# Shaping a nanobody against a KTSC domain

The target, a KTSC domain-containing protein: MDRIRIKSNDLKSVGYDESMQTLEIEFHHGGVYQYFGVPKKIYDGLMKSVLSHGQYHTRYIKNRYRHEKSL

The starting nanobody: QVQLVETGGGLVQAGGSLRLSCAASGNISSMFEVGWYRQAPGKQRELVAAIIYLGRLLYADSVQGRFTISRDNAKNAVYLQMNSLTPEDTAVYFCNALYIPDDGDKKAENYWGQGTQVTVSS

Predicted structure:
């Protein structure tokens, strides 16, 4: 999945596939995770929110959607 | 532009209850999140409770089981029922609404009320 590099202490890059509703996050500490069943509005919020990307992930994504480590 | 006005704060003894209300000038049903934050003297503002996208509820661990957030879209209002209050709940409580536009070029908009004081005496 194509990812966009972002300016964040915790997150390195983020990608989203709307047709599959799959969010992919690469972390600076290593590891790439896929989150499933993620509405586009959640991805839009990650990219647009006034919260830091790490705070947004913790609040709206982590433990909210089924996920797998891809790498 | 959305304006938020909190009411229902006051002085209450420990173990007591209060119900906070937040009246909104705009349509809260379109918000990504509506909720309550609080700020005690000398502390950072913290999330208390929220209703987020698709109706999911969030609570701070310190209030779970004691506080209940609700919303009335017809009245354009958000409520916080606070039970079993302790002095640690003393703070200014702020209503908050977060709008995330569908337009990819527009930024999120964060609306805050002026706050209402809640004081819990021992």
């Amino acid at each position: 999945m194509d990812r966009i590099r972002i300016k964040s202490n915790d997150l390195k890059s983020v990608g989203y596939d709307e047709s599959m509703q799959t969010l992919e996050i690469e972390f600076h500490h290593g590891g790439v995770y896929q989150y499933f069943g993620v509405p586009k509005k959640i991805y839009d919020g990650l990219m647009k929110s006034v919260l830091s990307h790490g705070q947004y992930h913790t609040r709206y994504i982590k433990n909210r959607y089924r996920h797998e480590k891809s790498l | 532009q959305v304006q938020l006005v909190e009411t229902g704060g006051g002085l209450v003894q420990a173990g007591g209850s209060l119900r906070l209300s937040c009246a909104a000038s705009g349509n809260i049903s379109s918000m990504f999140e509506v909720g309550w934050y609080r700020q005690a003297p000398g502390k950072q503002r913290e999330l208390v409770a929220a209703i987020i996208y698709l109706g999911r509820l969030l609570y701070a661990d310190s209030v779970q089981g004691r506080f209940t957030i609700s919303r009335d879209n017809a009245k354009n209002a958000v409520y916080l029922q606070m039970n079993s209050l302790t002095p640690e709940d003393t703070a200014v409580y702020f209503c908050n609404a977060l709008y995330i536009p569908d337009d990819g070029d527009k930024k999120a908009e964060n609306y805050w009320g002026q706050g209402t004081q809640v004081t819990v005496s021992s």

Numbering runs sequentially along each chain, with no antibody scheme. Structures and outcomes alike are computed rather than measured, each effect coming from a comparison of predicted interfaces.

The site is mostly helical. Binder Phe32, Tyr53 and Ile100 gather around target Lys41, which forms a salt bridge with binder Asp102. Binder Glu33 pairs with target Arg59, while the CDR3 backbone hydrogen-bonds to target Lys48. Each trial modifies the working design, the best one so far.

## Trial 1

What do Arg56Gly and Ile100Glu do together?

Result: The calculation disfavors them. In the starting binder, Arg56 of CDR2 rests against target Arg64, and Ile100 of CDR3 packs on target Lys41, Asp44 and Gly45. The variant has no reliable pose. Glutamate near that aspartate could be costly, but so could removing the side chain at 56.

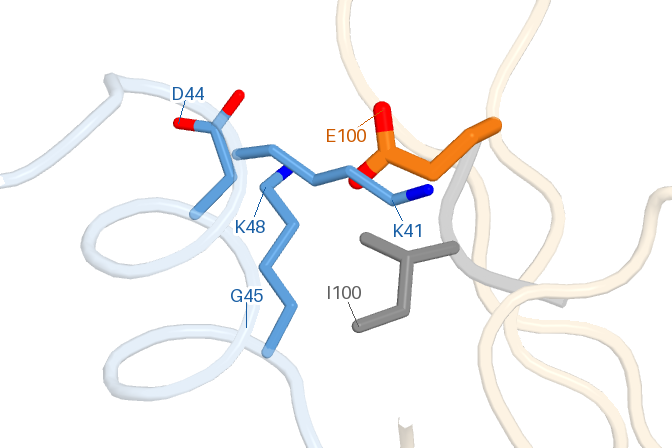
Ile100Glu beside target Lys41, Asp44, Gly45 and Lys48, with the old side chain gray, the new one orange and target residues blue. Throughout, dashed lines are the polar contacts of just the one model drawn; some don't hold up in repeat predictions, and the text doesn't count them.

## Trial 2

How do Ile100Val and Lys106Ser fare?

Result: This pair is predicted to bind worse, with no dependable placement. Binder Lys106 only grazes target Lys48, so the shorter valine, which may fill less of the space at 100, is the likelier but unproven cause.

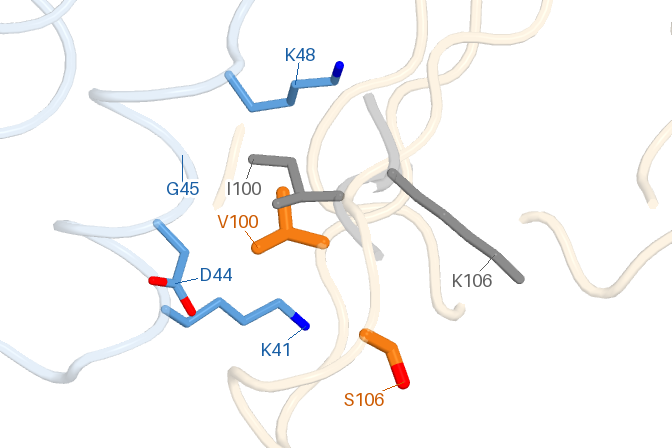
Ile100Val and Lys106Ser with target Lys41, Asp44, Gly45 and Lys48.

## Trial 3

What about Ile100Tyr with Gly104Asp?

Result: The modelled interface deteriorates, and its geometry becomes uncertain. Tyrosine may be too bulky for isoleucine's place on the target helix. Alternatively, replacing the flexible Gly104, at the fringe of target Lys48, may disturb CDR3.

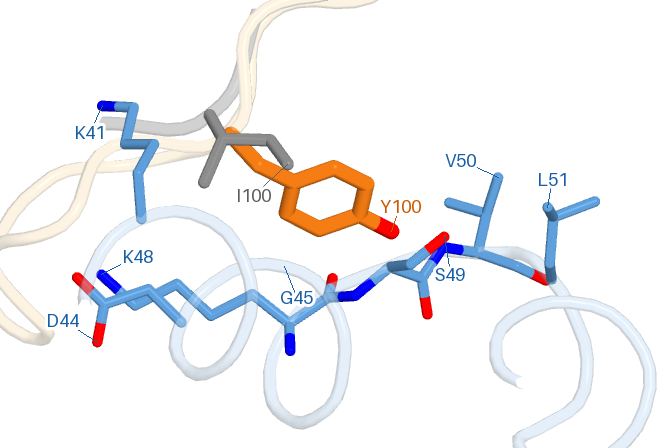
Ile100Tyr, overlaid on the earlier pose, near target Lys41, Asp44, Gly45 and Lys48.

## Trial 4

How does the binder respond to Phe32Leu and Tyr53Trp?

Result: Predicted binding diminishes. Both original rings lie against target Lys41 and Ile42, with Phe32 of CDR1 also reaching target Tyr60 and Tyr53 of CDR2 reaching target Pro39. No convincing pose remains, suggesting that shape matters here as well as hydrophobicity.

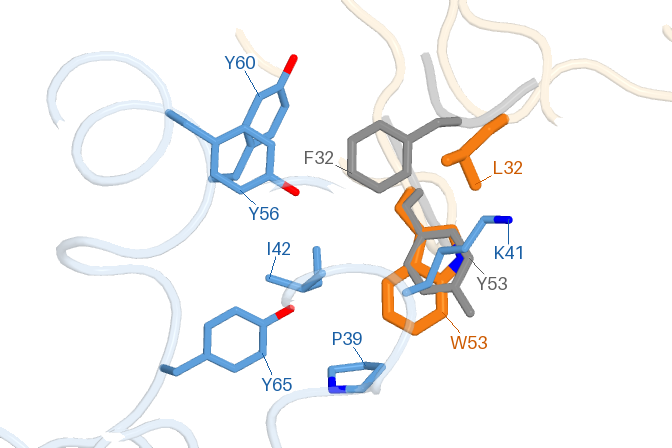
Phe32Leu and Tyr53Trp, overlaid on the earlier pose, with target Pro39, Lys41, Ile42 and Tyr60.

## Trial 5

What does Arg56Trp do alone?

Result: The modelled interface improves, and Trp56 enters the working design. Arginine put a positive charge beside target Arg64. Tryptophan keeps the packing and presumably relieves the repulsion, offering a broad ring that suits arginine's flat, charged end. Elsewhere, binder Ala108 gains a backbone-to-backbone hydrogen bond with target Lys48.

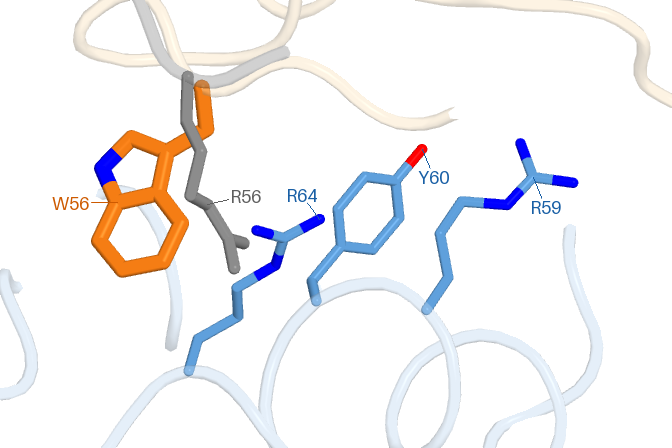
Arg56Trp with target Arg59, Tyr60 and Arg64.

## Trial 6

What follows from Ile52Met and Trp56Phe?

Result: The pair is predicted to diminish binding. Binder Met52 packs on target Tyr60 as isoleucine did, but the smaller Phe56 hardly reaches target Arg64, so ring size may matter. Binder Tyr37 also loses its hydrogen bond to target Arg59, and binder Asp102 approaches the like-charged target Asp44.

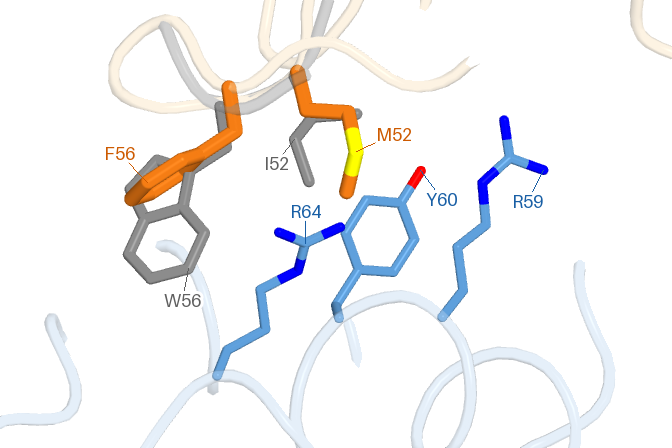
Ile52Met and Trp56Phe with target Arg59, Tyr60 and Arg64.

## Trial 7

How do Ser30Asp and Trp56Arg compare?

Result: They are strongly disfavored by the calculation, and no trustworthy pose emerges. Restoring arginine undoes the previous gain. Yet the starting design docks with Arg56, so Asp30 probably contributes too, although binder Ser30 has no steady target contact to explain why.

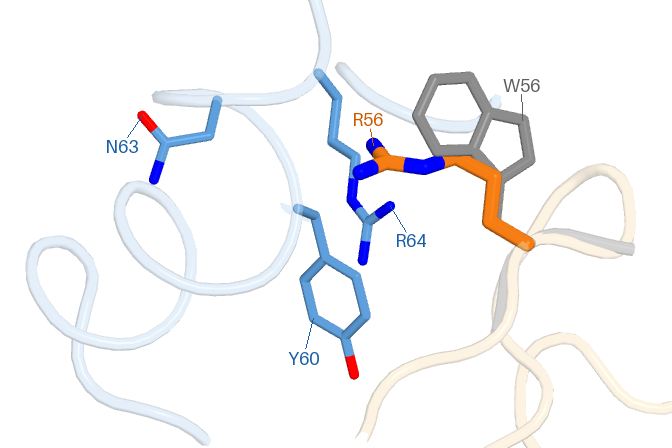
Trp56Arg, overlaid on the earlier pose, beside target Tyr60, Asn63 and Arg64.

## Trial 8

What happens with Trp56Gln and Ile100Trp?

Result: The variant is predicted to bind far worse and cannot be placed with confidence. It gives up the ring against target Arg64 and puts a much larger side chain by target Lys41 and Gly45. Either could be responsible.

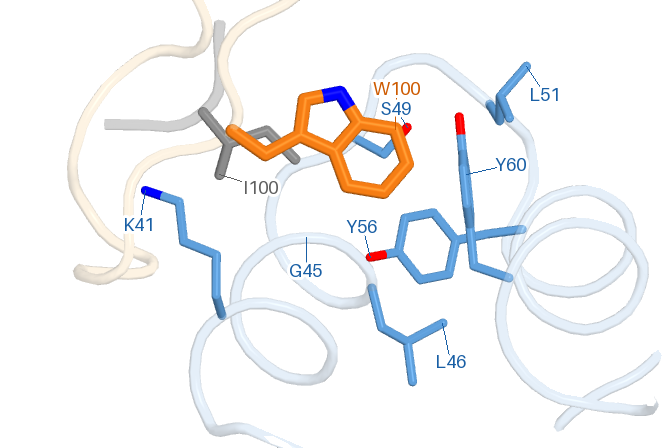
Ile100Trp, overlaid on the earlier pose, among target residues including Lys41, Gly45 and Tyr60.

## Trial 9

What is the effect of Ala108Tyr?

Result: The modelled interface deteriorates sharply, leaving no settled pose. Ala108, in CDR3, meets target Lys48 through its backbone. Tyrosine could make the same bond in principle, so perhaps this version of the loop cannot accommodate the ring.

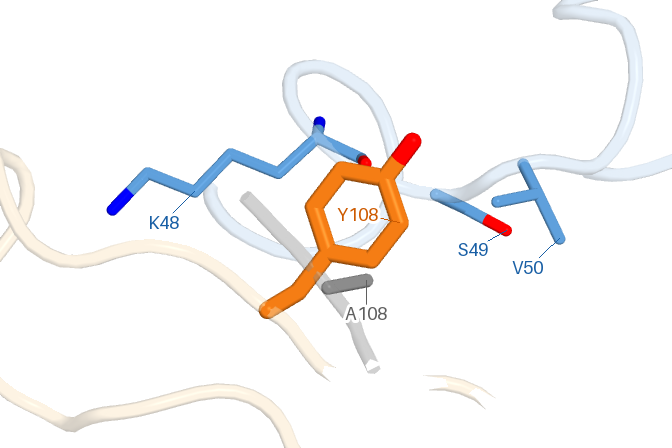
Ala108Tyr beside target Lys48, Ser49 and Val50.

## Trial 10

How do Leu58Gln and Lys106Arg perform?

Result: They are predicted to boost binding, and both are kept. Leu58 of CDR2 merely packs against target Arg59, whereas glutamine's amide hydrogen-bonds to both its side chain and its backbone. Binder Arg106 skims target Lys48 just as lysine did. Gln58 is thus the plausible source of the gain, though it is not tested alone.

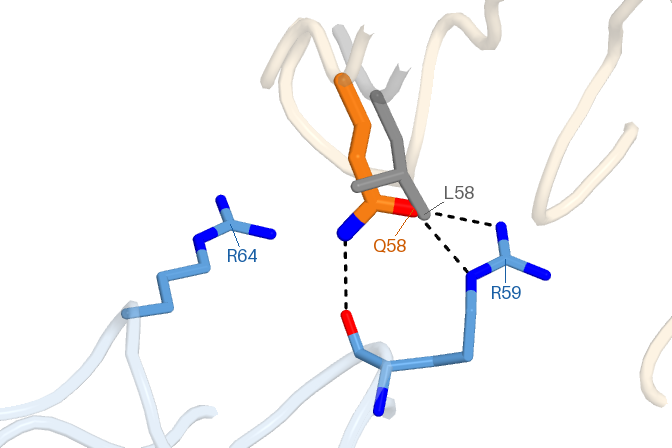
Leu58Gln with target Arg59 and Arg64.

## Trial 11

What do Met31Phe and Ala108Tyr bring?

Result: The calculation heavily disfavors this combination and finds no reliable pose. Binder Met31 has no lasting target contact, while Ala108 bonds to the backbone of target Lys48 and packs on target Ser49. The outcome echoes trial 9, though Phe31 may add to it.

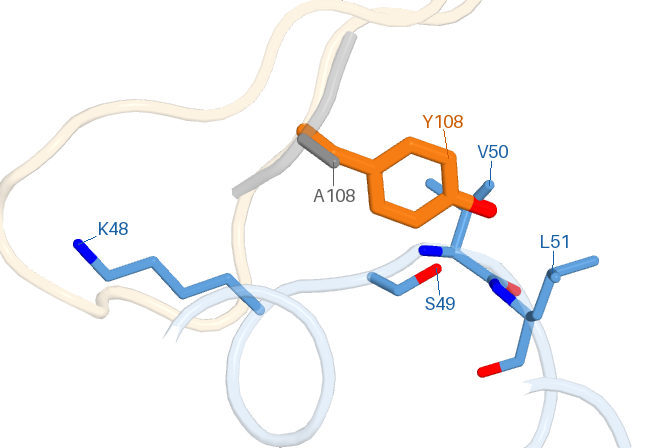
Ala108Tyr, overlaid on the earlier pose, with target Lys48, Ser49, Val50 and Leu51.

## Trial 12

What changes with Gly55Asp and Tyr99Asp?

Result: Predicted binding improves, and both aspartates join the working design. Neither position, in CDR2 and CDR3 respectively, steadily touches the target before or after, so direct contacts do not explain the gain. The loops may adjust: binder Trp56 now packs on target Asn63, and Ala108 loses its backbone bond to target Lys48.

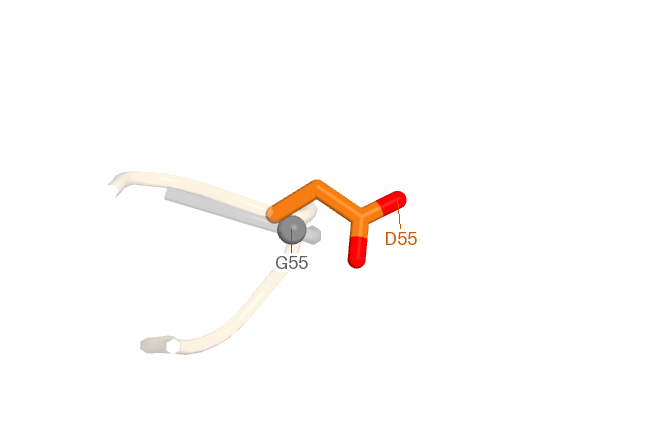
Gly55Asp, with no target residue close enough to draw.

## Trial 13

How does Gly104Ser combine with Ala108Tyr?

Result: The pair is favored by the calculation and carried forward. Where alanine only brushed the target, Tyr108 packs on target Val50, joined by binder Leu98 and Ile100 in a hydrophobic cluster. Binder Ser104 makes no steady contact. Binder Gln58 adds packing on target Arg59, while binder Phe32 leaves target Tyr56 and binder Trp56 leaves target Asn63.

The same tyrosine is disfavored in trials 9 and 11, so context matters. Ser104 or the new aspartates may let the loop accommodate it.

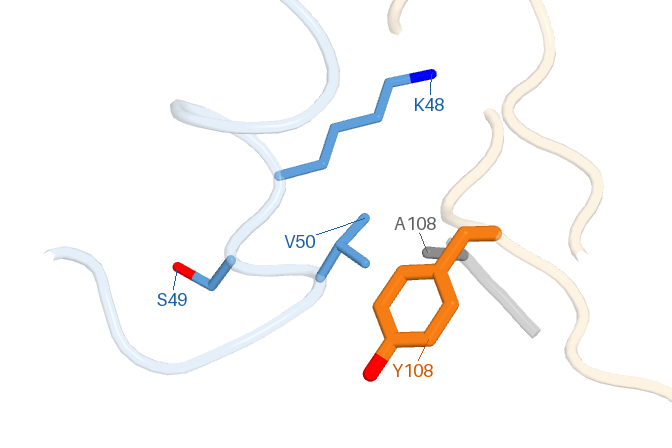
Ala108Tyr with target Lys48, Ser49 and Val50.

## Trial 14

Where does Tyr108Asp lead?

Result: It is predicted to bind worse. The aspartate trades packing on target Val50 for a salt bridge with target Lys48, but also sits near the negative target Asp44. The pose shifts: binder Phe32 leaves target Ile42 and Tyr60, and binder Glu33 loses its salt bridge to target Arg59. The new contacts apparently do not repay those losses.

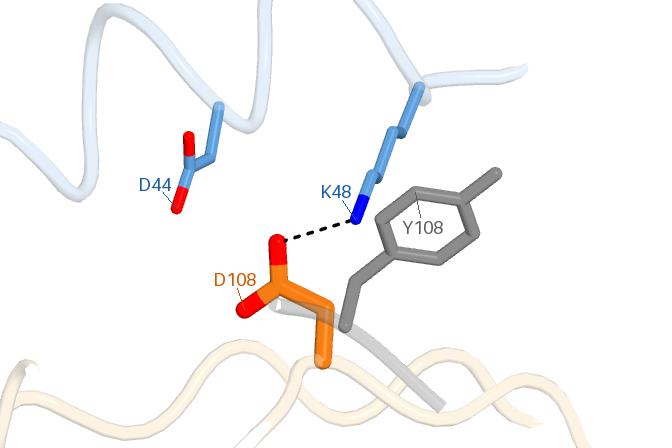
Tyr108Asp with target Asp44 and Lys48, the old binder overlaid on the new pose.

## Trial 15

What comes of Gln58Glu and Tyr108Asn?

Result: The modelled interface deteriorates greatly. Glutamate might seem a natural partner for target Arg59, but binder Glu58 loses glutamine's hydrogen bonds and lies against target Leu51 instead. Binder Asn108 hydrogen-bonds to target Asp44, while the cluster around target Val50 dissolves. Both substitutions may share the cost.

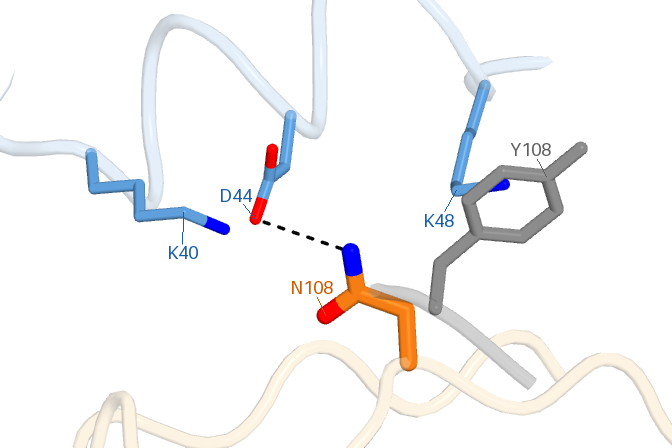
Tyr108Asn with target Lys40, Asp44 and Lys48, the old binder overlaid on the new pose.

## Trial 16

How do Ile100Gln and Asp103Gln turn out?

Result: Predicted binding falls steeply, with no credible pose. Binder Ile100 packs on target Lys41, Gly45 and Val50, a setting that probably suits polar glutamine poorly. Binder Asp103 bonds to target Lys48 through the backbone, so its replacement might act by changing the loop's shape.

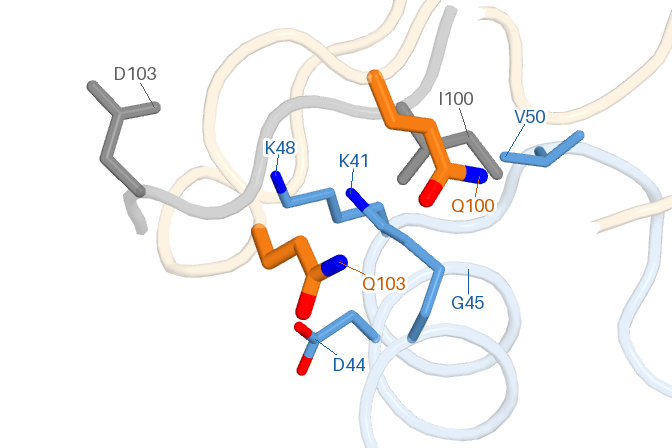
Ile100Gln and Asp103Gln, overlaid on the earlier pose, with target Lys41, Asp44, Gly45, Lys48 and Val50.

## The final design

The best design comes from trial 13 and carries Gly55Asp, Arg56Trp, Leu58Gln, Tyr99Asp, Gly104Ser, Lys106Arg and Ala108Tyr. Its interface is confidently modelled, and it is predicted to bind far better than the start.

Its sequence: QVQLVETGGGLVQAGGSLRLSCAASGNISSMFEVGWYRQAPGKQRELVAAIIYLDWLQYADSVQGRFTISRDNAKNAVYLQMNSLTPEDTAVYFCNALDIPDDSDRKYENYWGQGTQVTVSS

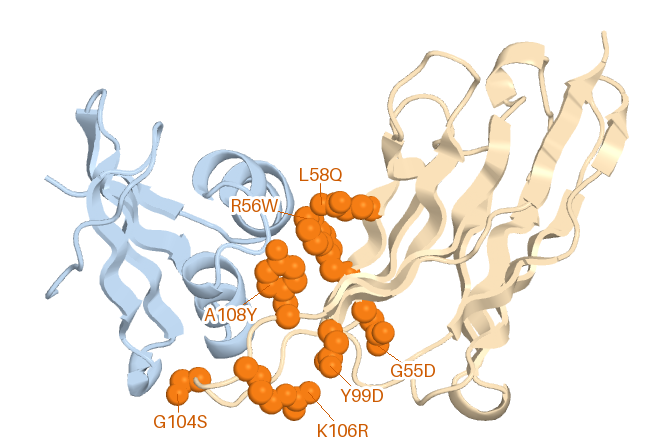
The final complex, with the target pale blue, the binder pale orange and side chains that differ from the start as orange spheres.

## What this target wants

The predictions favor a hydrophobic center, with binder Phe32 and Tyr53 against target Lys41 and Ile42, and Ile52 on target Tyr60. Binder Ile100 lies across target Lys41, Gly45 and Val50. Every variant replacing it is disfavored, though each carries a second substitution.

Around that center, they favor a large neutral ring at binder position 56 for target Arg64, and hydrogen-bonding partners for target Arg59 from binder Glu33, Tyr37 and Gln58. In CDR3, Asp102 pairs with target Lys41, backbone bonds hold target Lys48, and Tyr108 joins Leu98 on target Val50, a ring favored only in the later background.

The calculations argue against a positive or smaller side chain at binder position 56, and against trading the packing at 108 for polar contacts that cost established ones elsewhere.